Engineer: The target is large ribosomal subunit protein uL18 from the Microgenomates group.

Target sequence: MKKATKKTVKNYKRNRVVVFRSNQHIYVQIIDDSKGATLVSASDHEIKGTKNTEAQKLQETQKMQIARMVGKLLAEKAKKQKVGKAYFDRRGYKYHGRIKALAEGAREEGLDF

Starting minibinder: SLEELIKEAKEILENFKEDSKEMIEFAVENLENMLKSGKATEEDIEDEINRAIKMLRYLKEEAINELLYLKRKRKQ

Here is the predicted structure of the unmutated complex.
């Protein structure tokens, strides 16, 4: 679960999809690195039915489904803001589990990366 | 066991520490990029600050809730 410590080589001609993951939450942004500005963002807190304030941790399959929905939400916002071509910055996370689910959801909804 | 309890609490606190460090570094990098670009507006900067605040709150709330859950589970 621990990410590698490799720094991302930035591509200033493309927007950067960057993901942040904790034990219970996932958050994603699309960044224009030429400005350092975030164009859109999405988090699991925006997905209906994901605010679980009960004492119980979410099951891993639920977390993966939520990550996919977050990816779809990101792509939906990106379409509204006419965000151009992007690339995926895993920030050292392995491409599996929730990271993969988020990326797949975003691509399914039409985000070009 | 007490050993298992300590291990679980330590993991929660270490994850919070690592995630917080990474979020802070990410926010600092974004602000530095804005400065270097010379093209970021005050609104862009305020938005980045607000996102950093929001994310740090999420990480804090997650860690606190996990620790509270750990305490509650043990009392049962």
């Amino acid at each position: 679960m621990k990410k590698a410590t490799k720094k991302t080589v930035k591509n200033y001609k493309r927007n950067r999809v960057v993901v942040f993951r904790s034990n219970q939450h996932i958050y994603v942004q699309i960044i224009d690195d030429s400005k350092g500005a975030t164009l859109v963002s999405a988090s699991d807190h925006e997905i209906k039915g994901t605010k679980n304030t009960e004492a119980q941790k979410l099951q891993e399959t639920q977390k993966m489904q939520i990550a996919r929905m977050v990816g779809k939400l990101l792509a939906e916002k990106a379409k509204k803001q006419k965000v151009g071509k992007a690339y995926f910055d895993r920030r050292g996370y392995k491409y599996h589990g929730r990271i993969k689910a988020l990326a797949e959801g975003a691509r399914e909804e039409g985000l070009d990366f | 066991s007490l050993e298992e309890l300590i291990k679980e609490a330590k993991e929660i606190l270490e994850n919070f520490k690592e995630d917080s460090k990474e979020m802070i570094e990410f926010a600092v990098e974004n602000l530095e990029n804005m400065l270097k670009s010379g093209k970021a507006t005050e609104e862009d900067i305020e938005d980045e600050i607000n996102r950093a605040i929001k994310m740090l709150r999420y990480l804090k709330e997650e860690a606190i809730n996990e620790l509270l859950y750990l305490k509650r589970k043990r009392k049962q």

Analyst: All structures and binding outcomes here are predictions from modelled complexes, not measurements.

Engineer: The first candidate changes the binder's loop residue Ala40 to Ser. The alanine only grazes target Lys35. Is that a gain, a loss or neutral for binding?

Analyst: A predicted gain, and this becomes the template, the best design so far. Ser40 hydrogen-bonds to the backbone of target Gly36, so the added hydroxyl probably anchors the loop. Binder Asp19 and Glu62 also gain hydrogen bonds to target Ser22 and His25, respectively.

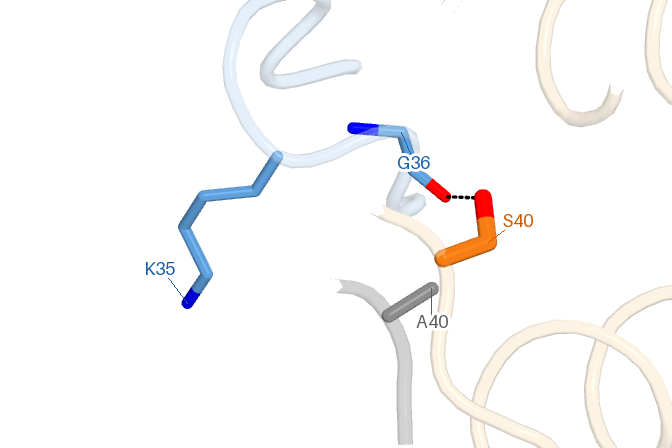
Ala40 to Ser near target Lys35 and Gly36, with the old side chain gray, the new one orange and target residues blue. Only one of the repeated predictions is pictured each time, with dashes for its possible hydrogen bonds; the text goes by what most predictions agree on, which may be fewer bonds.

Engineer: In the binder's second helix, Glu48 hydrogen-bonds to target Gln29 and Thr38. What does Glu48 to Gln do to engagement?

Analyst: Probably stronger engagement, so it joins the template. Gln48 keeps both partners, and binder Arg51 gains a hydrogen bond to target Ser41. A neutral amide may suit these uncharged partners because it costs less to withdraw from water than a carboxylate.

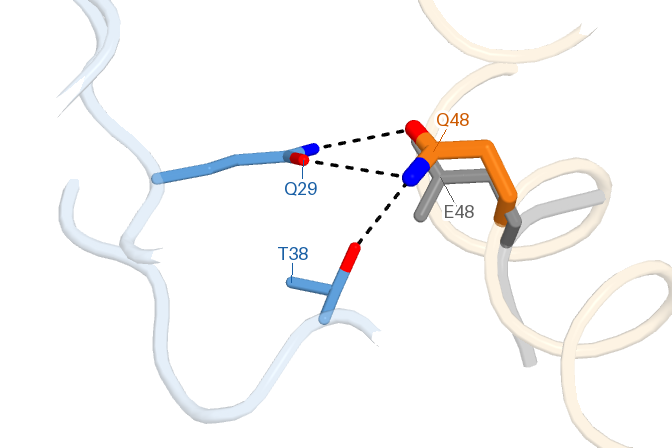
Glu48 to Gln, with target Gln29 and Thr38.

Engineer: Binder Lys39, in the loop, rests against target Lys35. Does Lys39 to Glu make the binder less sticky?

Analyst: Yes, much less sticky in the prediction, so Lys39 stays. Glu39 merely brushes target Ser34, and binder Ser40 trades its hydrogen bond to target Gly36 for one to the Lys35 backbone. Opposite charges look attractive, but lysine's long chain seems more useful for seating this loop.

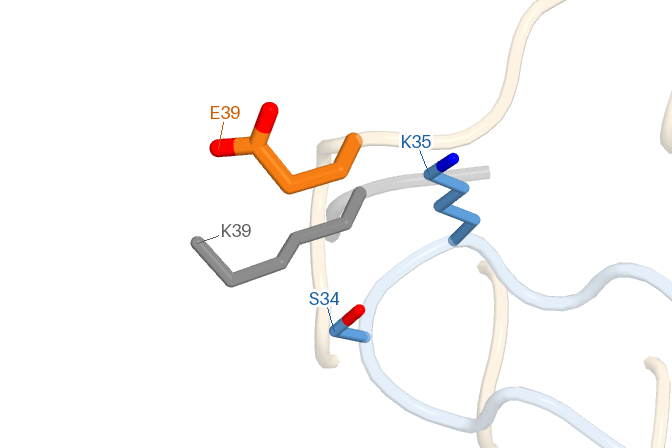
Lys39 to Glu, with target Ser34 and Lys35.

Engineer: This candidate combines Glu22 to Ile and Ser37 to Asp in the binder's first helix. Glu22 forms a salt bridge with target Lys3 and lies against Phe20, while Ser37 skims target Asp33 and Gly36. How would you label it?

Analyst: A large predicted loss, and neither mutation is kept. The model finds no reliable placement for the binder. Removing a salt bridge or putting an acid near target Asp33 could each hurt, but their effects cannot be separated.

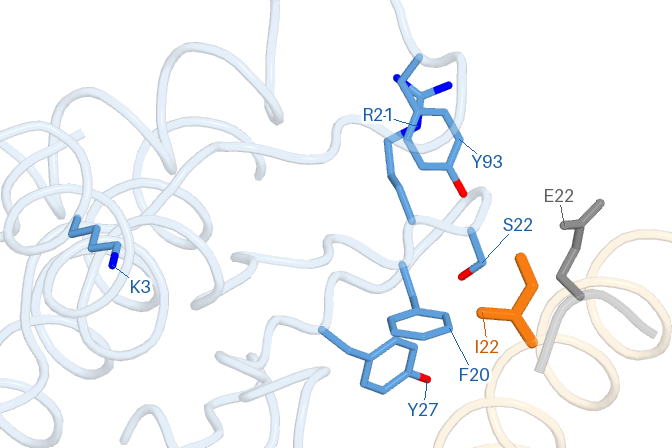
Glu22 to Ile, with nearby target residues including Lys3, Phe20 and Tyr27.

Engineer: What follows from Glu22 to Gln alone, at that same contact with target Lys3 and Phe20?

Analyst: Probably weaker engagement, and the template stands. Gln22 still lies against Phe20 but loses the salt bridge. Since the shape is nearly unchanged, the charge appears to matter.

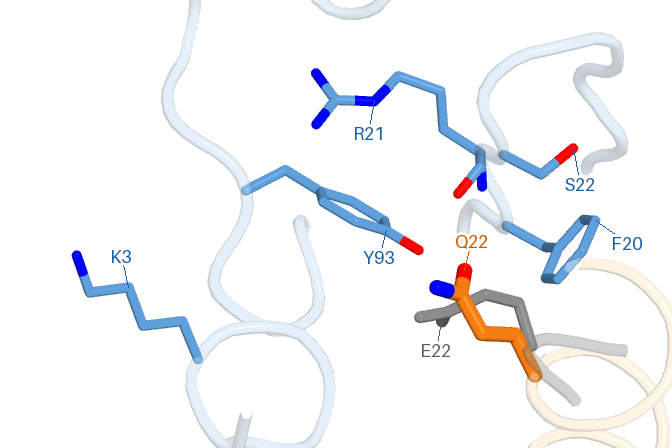
Glu22 to Gln, with target Lys3, Phe20 and their neighbours.

Engineer: Glu22 to Asp keeps that charge on a shorter side chain. Is the binder less sticky?

Analyst: Yes, less sticky by prediction, so Glu22 remains. Asp22 still touches target Phe20 but pairs with Arg91 instead of Lys3. Binder Asn30 and Asn33 also lose their hydrogen bonds to target Gln29 and Lys10. The position seems to need glutamate's reach as well as its charge.

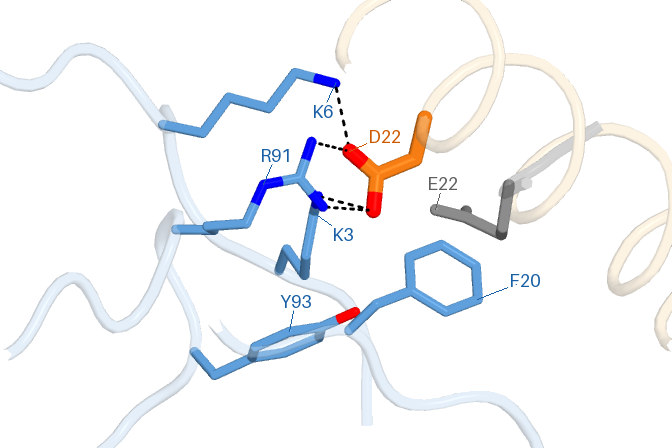
Glu22 to Asp, with target residues including Lys3, Phe20 and Arg91.

Engineer: Leu59, in the binder's second helix, sits against target His25. Is Leu59 to Arg a gain, a loss or neutral?

Analyst: A large predicted loss, leaving the template as it is. No dependable bound arrangement emerges, so there are no new contacts to interpret. Plausibly, a charged group is poorly tolerated where a hydrophobic side chain meets the target.

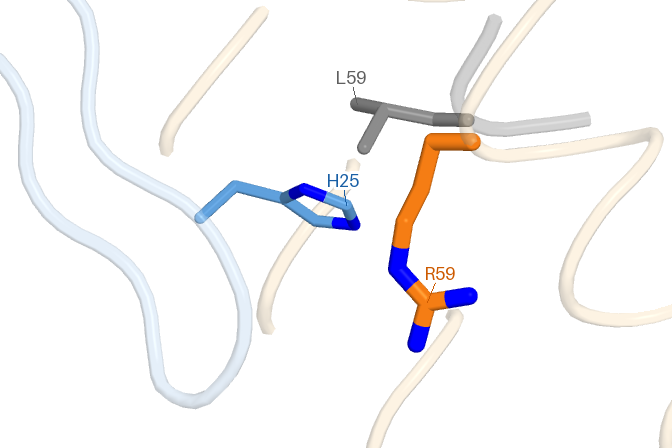
Leu59 to Arg, beside target His25.

Engineer: Next come binder Asn33 to Ile and Glu66 to Gln together. Asn33, in the first helix, packs against and hydrogen-bonds to target Lys10. Glu66, in the second, has no lasting target contact. What happens to engagement?

Analyst: It is probably stronger, and both mutations enter the template. Ile33 only grazes target Lys10, Arg16 and Asp33, and Gln66 still has no steady partner. Binder Asn30 gives up a hydrogen bond to target Gln29 and settles against Ile31. These contacts don't clearly explain the gain, and neither mutation can take the credit alone.

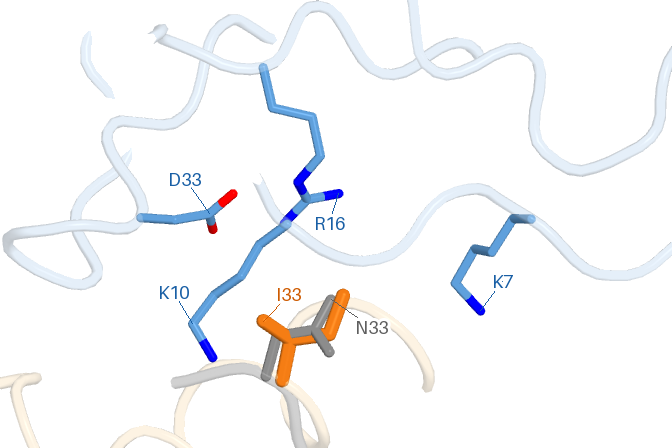
Asn33 to Ile, with target Lys7, Lys10, Arg16 and Asp33.

Engineer: Binder Glu18, in the first helix, makes no steady contact with the target. Does Glu18 to Gln reduce stickiness?

Analyst: No, it is predicted to be about equally sticky, and Glu18 stays. Gln18 finds no partner either, which probably explains the indifference, although binder Asn15 slips off target Gln24.

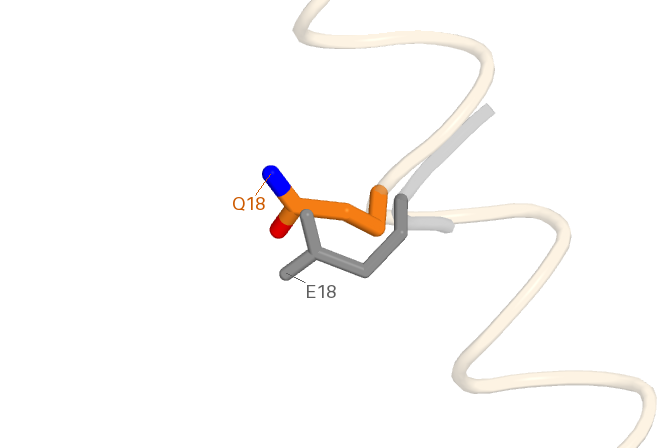
Glu18 to Gln, with no target residue close enough to draw.

Engineer: Phe26, in the binder's first helix, nestles against target Val18, Val19, Phe20, Tyr27, Gln29 and Arg91. How do you label Phe26 to Leu?

Analyst: A large predicted loss, so it is dropped. Leu26 only brushes Val18, Gln29 and Arg91, and binder Ser40 loses its hydrogen bond to target Gly36. Leucine is hydrophobic too, but apparently cannot cover this stretch of the target's sheet as a broad, flat ring does.

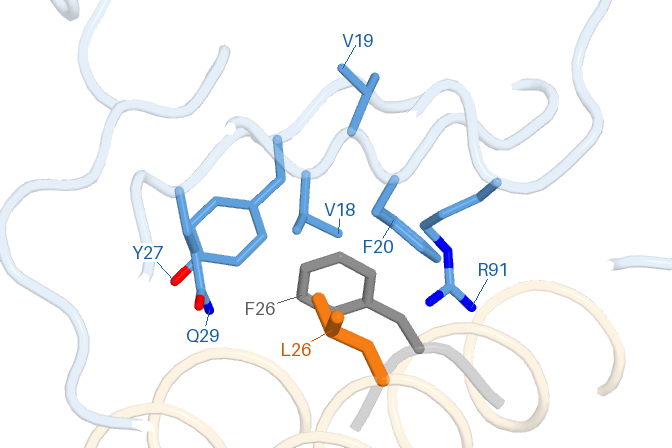
Phe26 to Leu, with target Val18, Val19, Phe20, Tyr27, Gln29 and Arg91.

Engineer: Now take Met34 to Ile and Asp44 to Tyr, on either side of the binder's loop. Met34 lightly touches target Gly36, Ala37 and Thr38, and Asp44 rests on Ala37. What is the consequence for engagement?

Analyst: Probably much weaker engagement, and neither is carried forward. Ile34 packs against target Gly36, and Tyr44 against Lys35 and Ala37, but binder Phe26, Asn30 and Ser40 each lose some packing. The new shapes may displace the binder, though either mutation could be responsible.

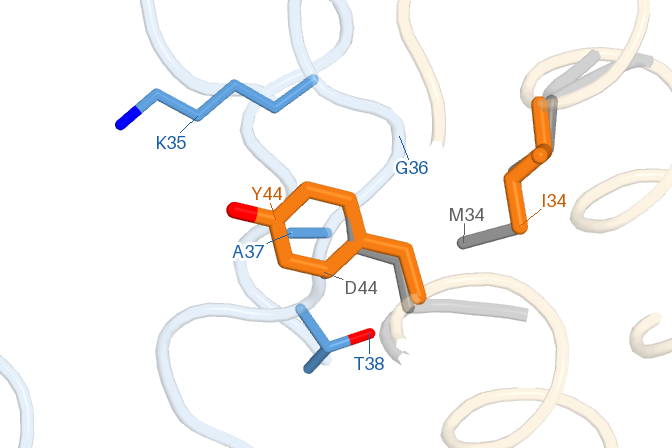
Asp44 to Tyr and Met34 to Ile, with target Lys35, Gly36, Ala37 and Thr38.

Engineer: Binder Glu25, in the first helix, forms a salt bridge with target Lys3. Is the binder less sticky with Glu25 to Ala?

Analyst: No, about equally sticky in the model, and the template is unchanged. Ala25 loses the bridge and just grazes target Arg91. That bridge seems dispensable, perhaps because binder Glu22 can also pair with Lys3.

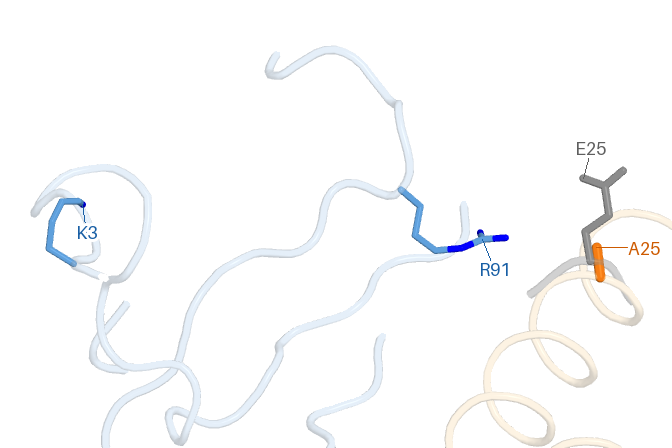
Glu25 to Ala, with target Lys3 and Arg91.

Engineer: Back at binder Phe26, on the target patch around Val18, Phe20 and Tyr27, is Phe26 to Met a gain, a loss or neutral?

Analyst: A predicted loss, though milder than with leucine, and Phe26 stays. Met26 retains packing only with target Phe20 and Gln29, while binder Met23 loses Phe20. Its flexible chain may adapt better than leucine without replacing the ring's surface.

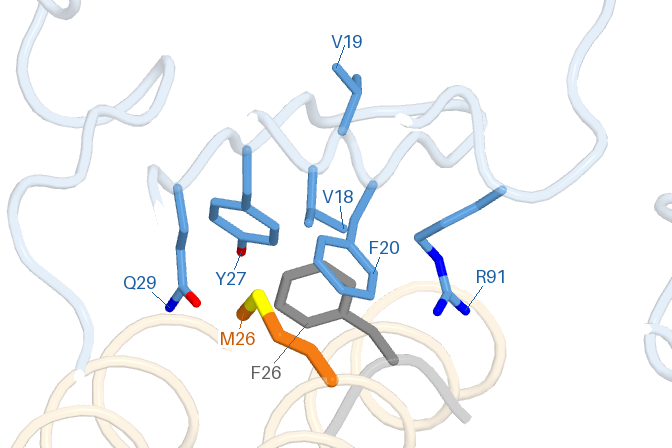
Phe26 to Met, with target Val18, Val19, Phe20, Tyr27, Gln29 and Arg91.

Engineer: This candidate pairs binder Glu25 to Lys with Phe26 to Leu, altering both the bridge to target Lys3 and the ring on the sheet. What do you expect for engagement?

Analyst: Probably much weaker engagement, so both are set aside. Lys25 has no stable partner, and Leu26 only skims target Val18, Gln29 and Ile31. The leucine alone already gives a large predicted loss, so this says little about the lysine.

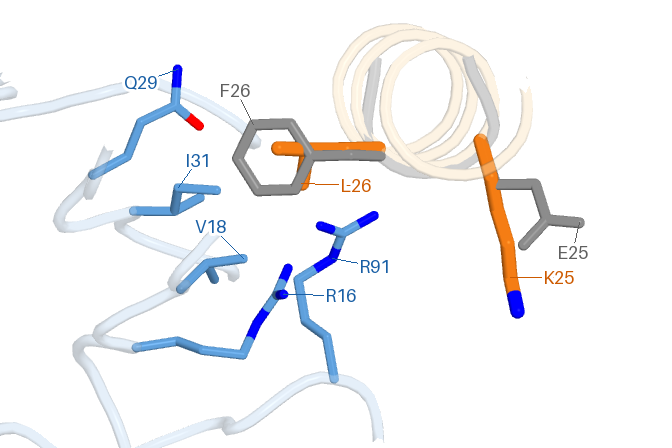
Phe26 to Leu and Glu25 to Lys, with the old binder laid onto the new pose near target Arg16, Val18, Gln29, Ile31 and Arg91.

Engineer: In the binder's second helix, Asp47 just reaches target Thr38, and Gln66 has no steady contact. Do Asp47 to Glu and Gln66 to Arg together make it less sticky?

Analyst: Yes, far less sticky by prediction, and the template keeps its residues. Glu47 has no lasting contact, Arg66 brushes target Gln24 and Gln56, and binder Asn15 loses Gln24. Such small contact changes don't explain so large a drop or show which mutation causes it.

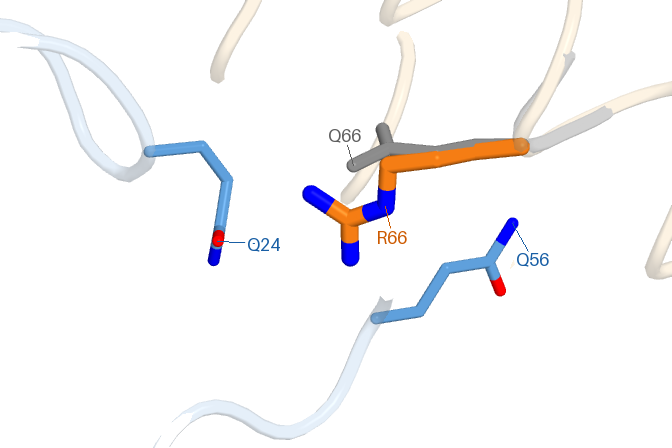
Gln66 to Arg, with the old binder laid onto the new pose near target Gln24 and Gln56.

Engineer: Binder Leu59 still sits against target His25. What label does Leu59 to Phe get?

Analyst: A large predicted gain, making this the new template. Phe59 keeps His25 and also reaches target Phe20. Binder Glu18 now packs against target Ser22 and hydrogen-bonds to Asn23. The larger ring probably fills space that leucine leaves open, without the charge that arginine brings.

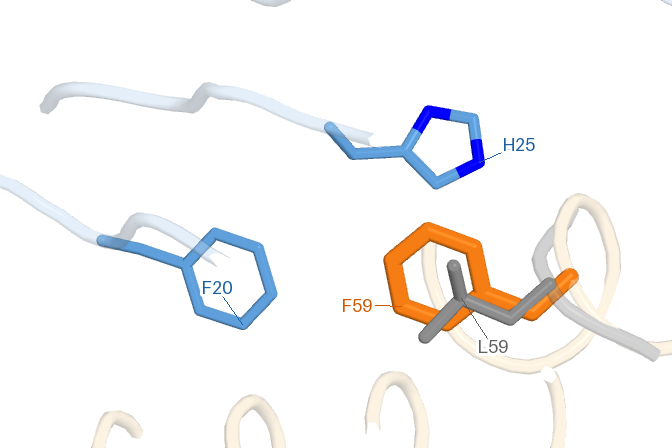
Leu59 to Phe, with target Phe20 and His25.

Engineer: In this template, binder Gln66 hydrogen-bonds to the backbone of target Asn52 and touches Thr53. What does Gln66 to Ile do to engagement?

Analyst: Probably little or nothing, so Gln66 stays. Ile66 packs against target Asn52, Thr53 and Ala55, which may offset the lost hydrogen bond.

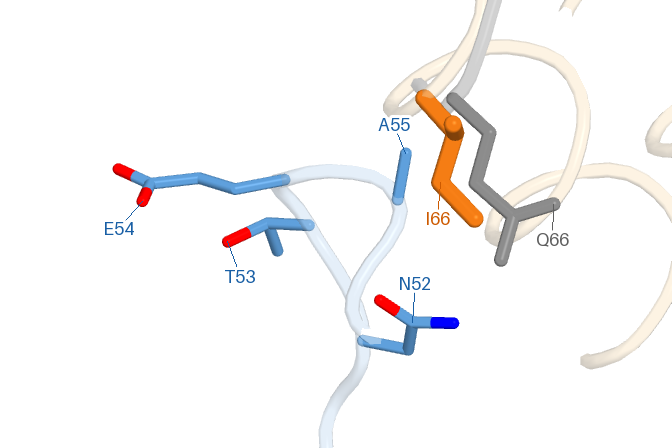
Gln66 to Ile, with target Asn52, Thr53, Glu54 and Ala55.

Engineer: Which design comes out best overall?

Analyst: The one carrying Asn33 to Ile, Ala40 to Ser, Glu48 to Gln, Leu59 to Phe and Glu66 to Gln. It is predicted to bind far better than the starting design, with a confidently modelled interface.

Final sequence: SLEELIKEAKEILENFKEDSKEMIEFAVENLEIMLKSGKSTEEDIEDQINRAIKMLRYFKEEAINQLLYLKRKRKQ

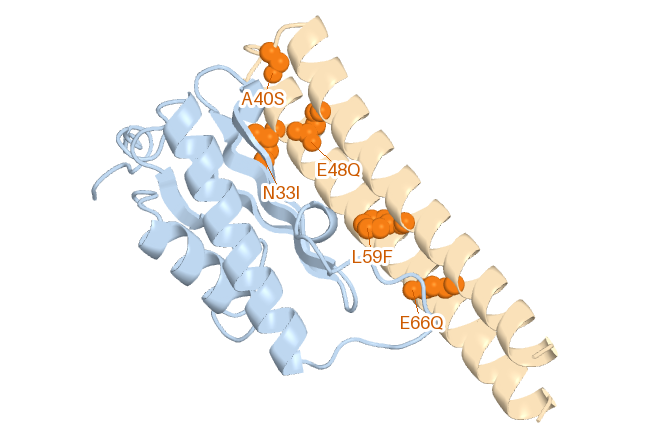
The whole final complex, with the target pale blue, the binder pale orange and side chains that differ from the start as orange spheres.

Engineer: What does this target want from a binder?

Analyst: The predictions favor aromatic rings on its sheet: binder Phe26 over target Val18, Phe20 and Tyr27, and binder Phe59 against target Phe20 and His25. Binder Met23, Met55 and Tyr58 extend that packing, though no candidate varies them.

Around this core, they favor glutamate's length and charge at binder position 22, a neutral amide at 48 facing target Gln29 and Thr38, and a loop with Lys39 and a Ser40 hydroxyl that reaches the backbone of target Gly36. Ile33 and Gln66 are supported only as a pair. Binder positions 18, 25 and 66 tolerate glutamine, alanine and isoleucine, respectively, in the templates where those appear.

The predictions argue against leucine or methionine at 26, arginine at 59, glutamate at 39, and shortening or neutralizing Glu22. An added contact is no guarantee of better predicted binding, especially when established contacts elsewhere give way.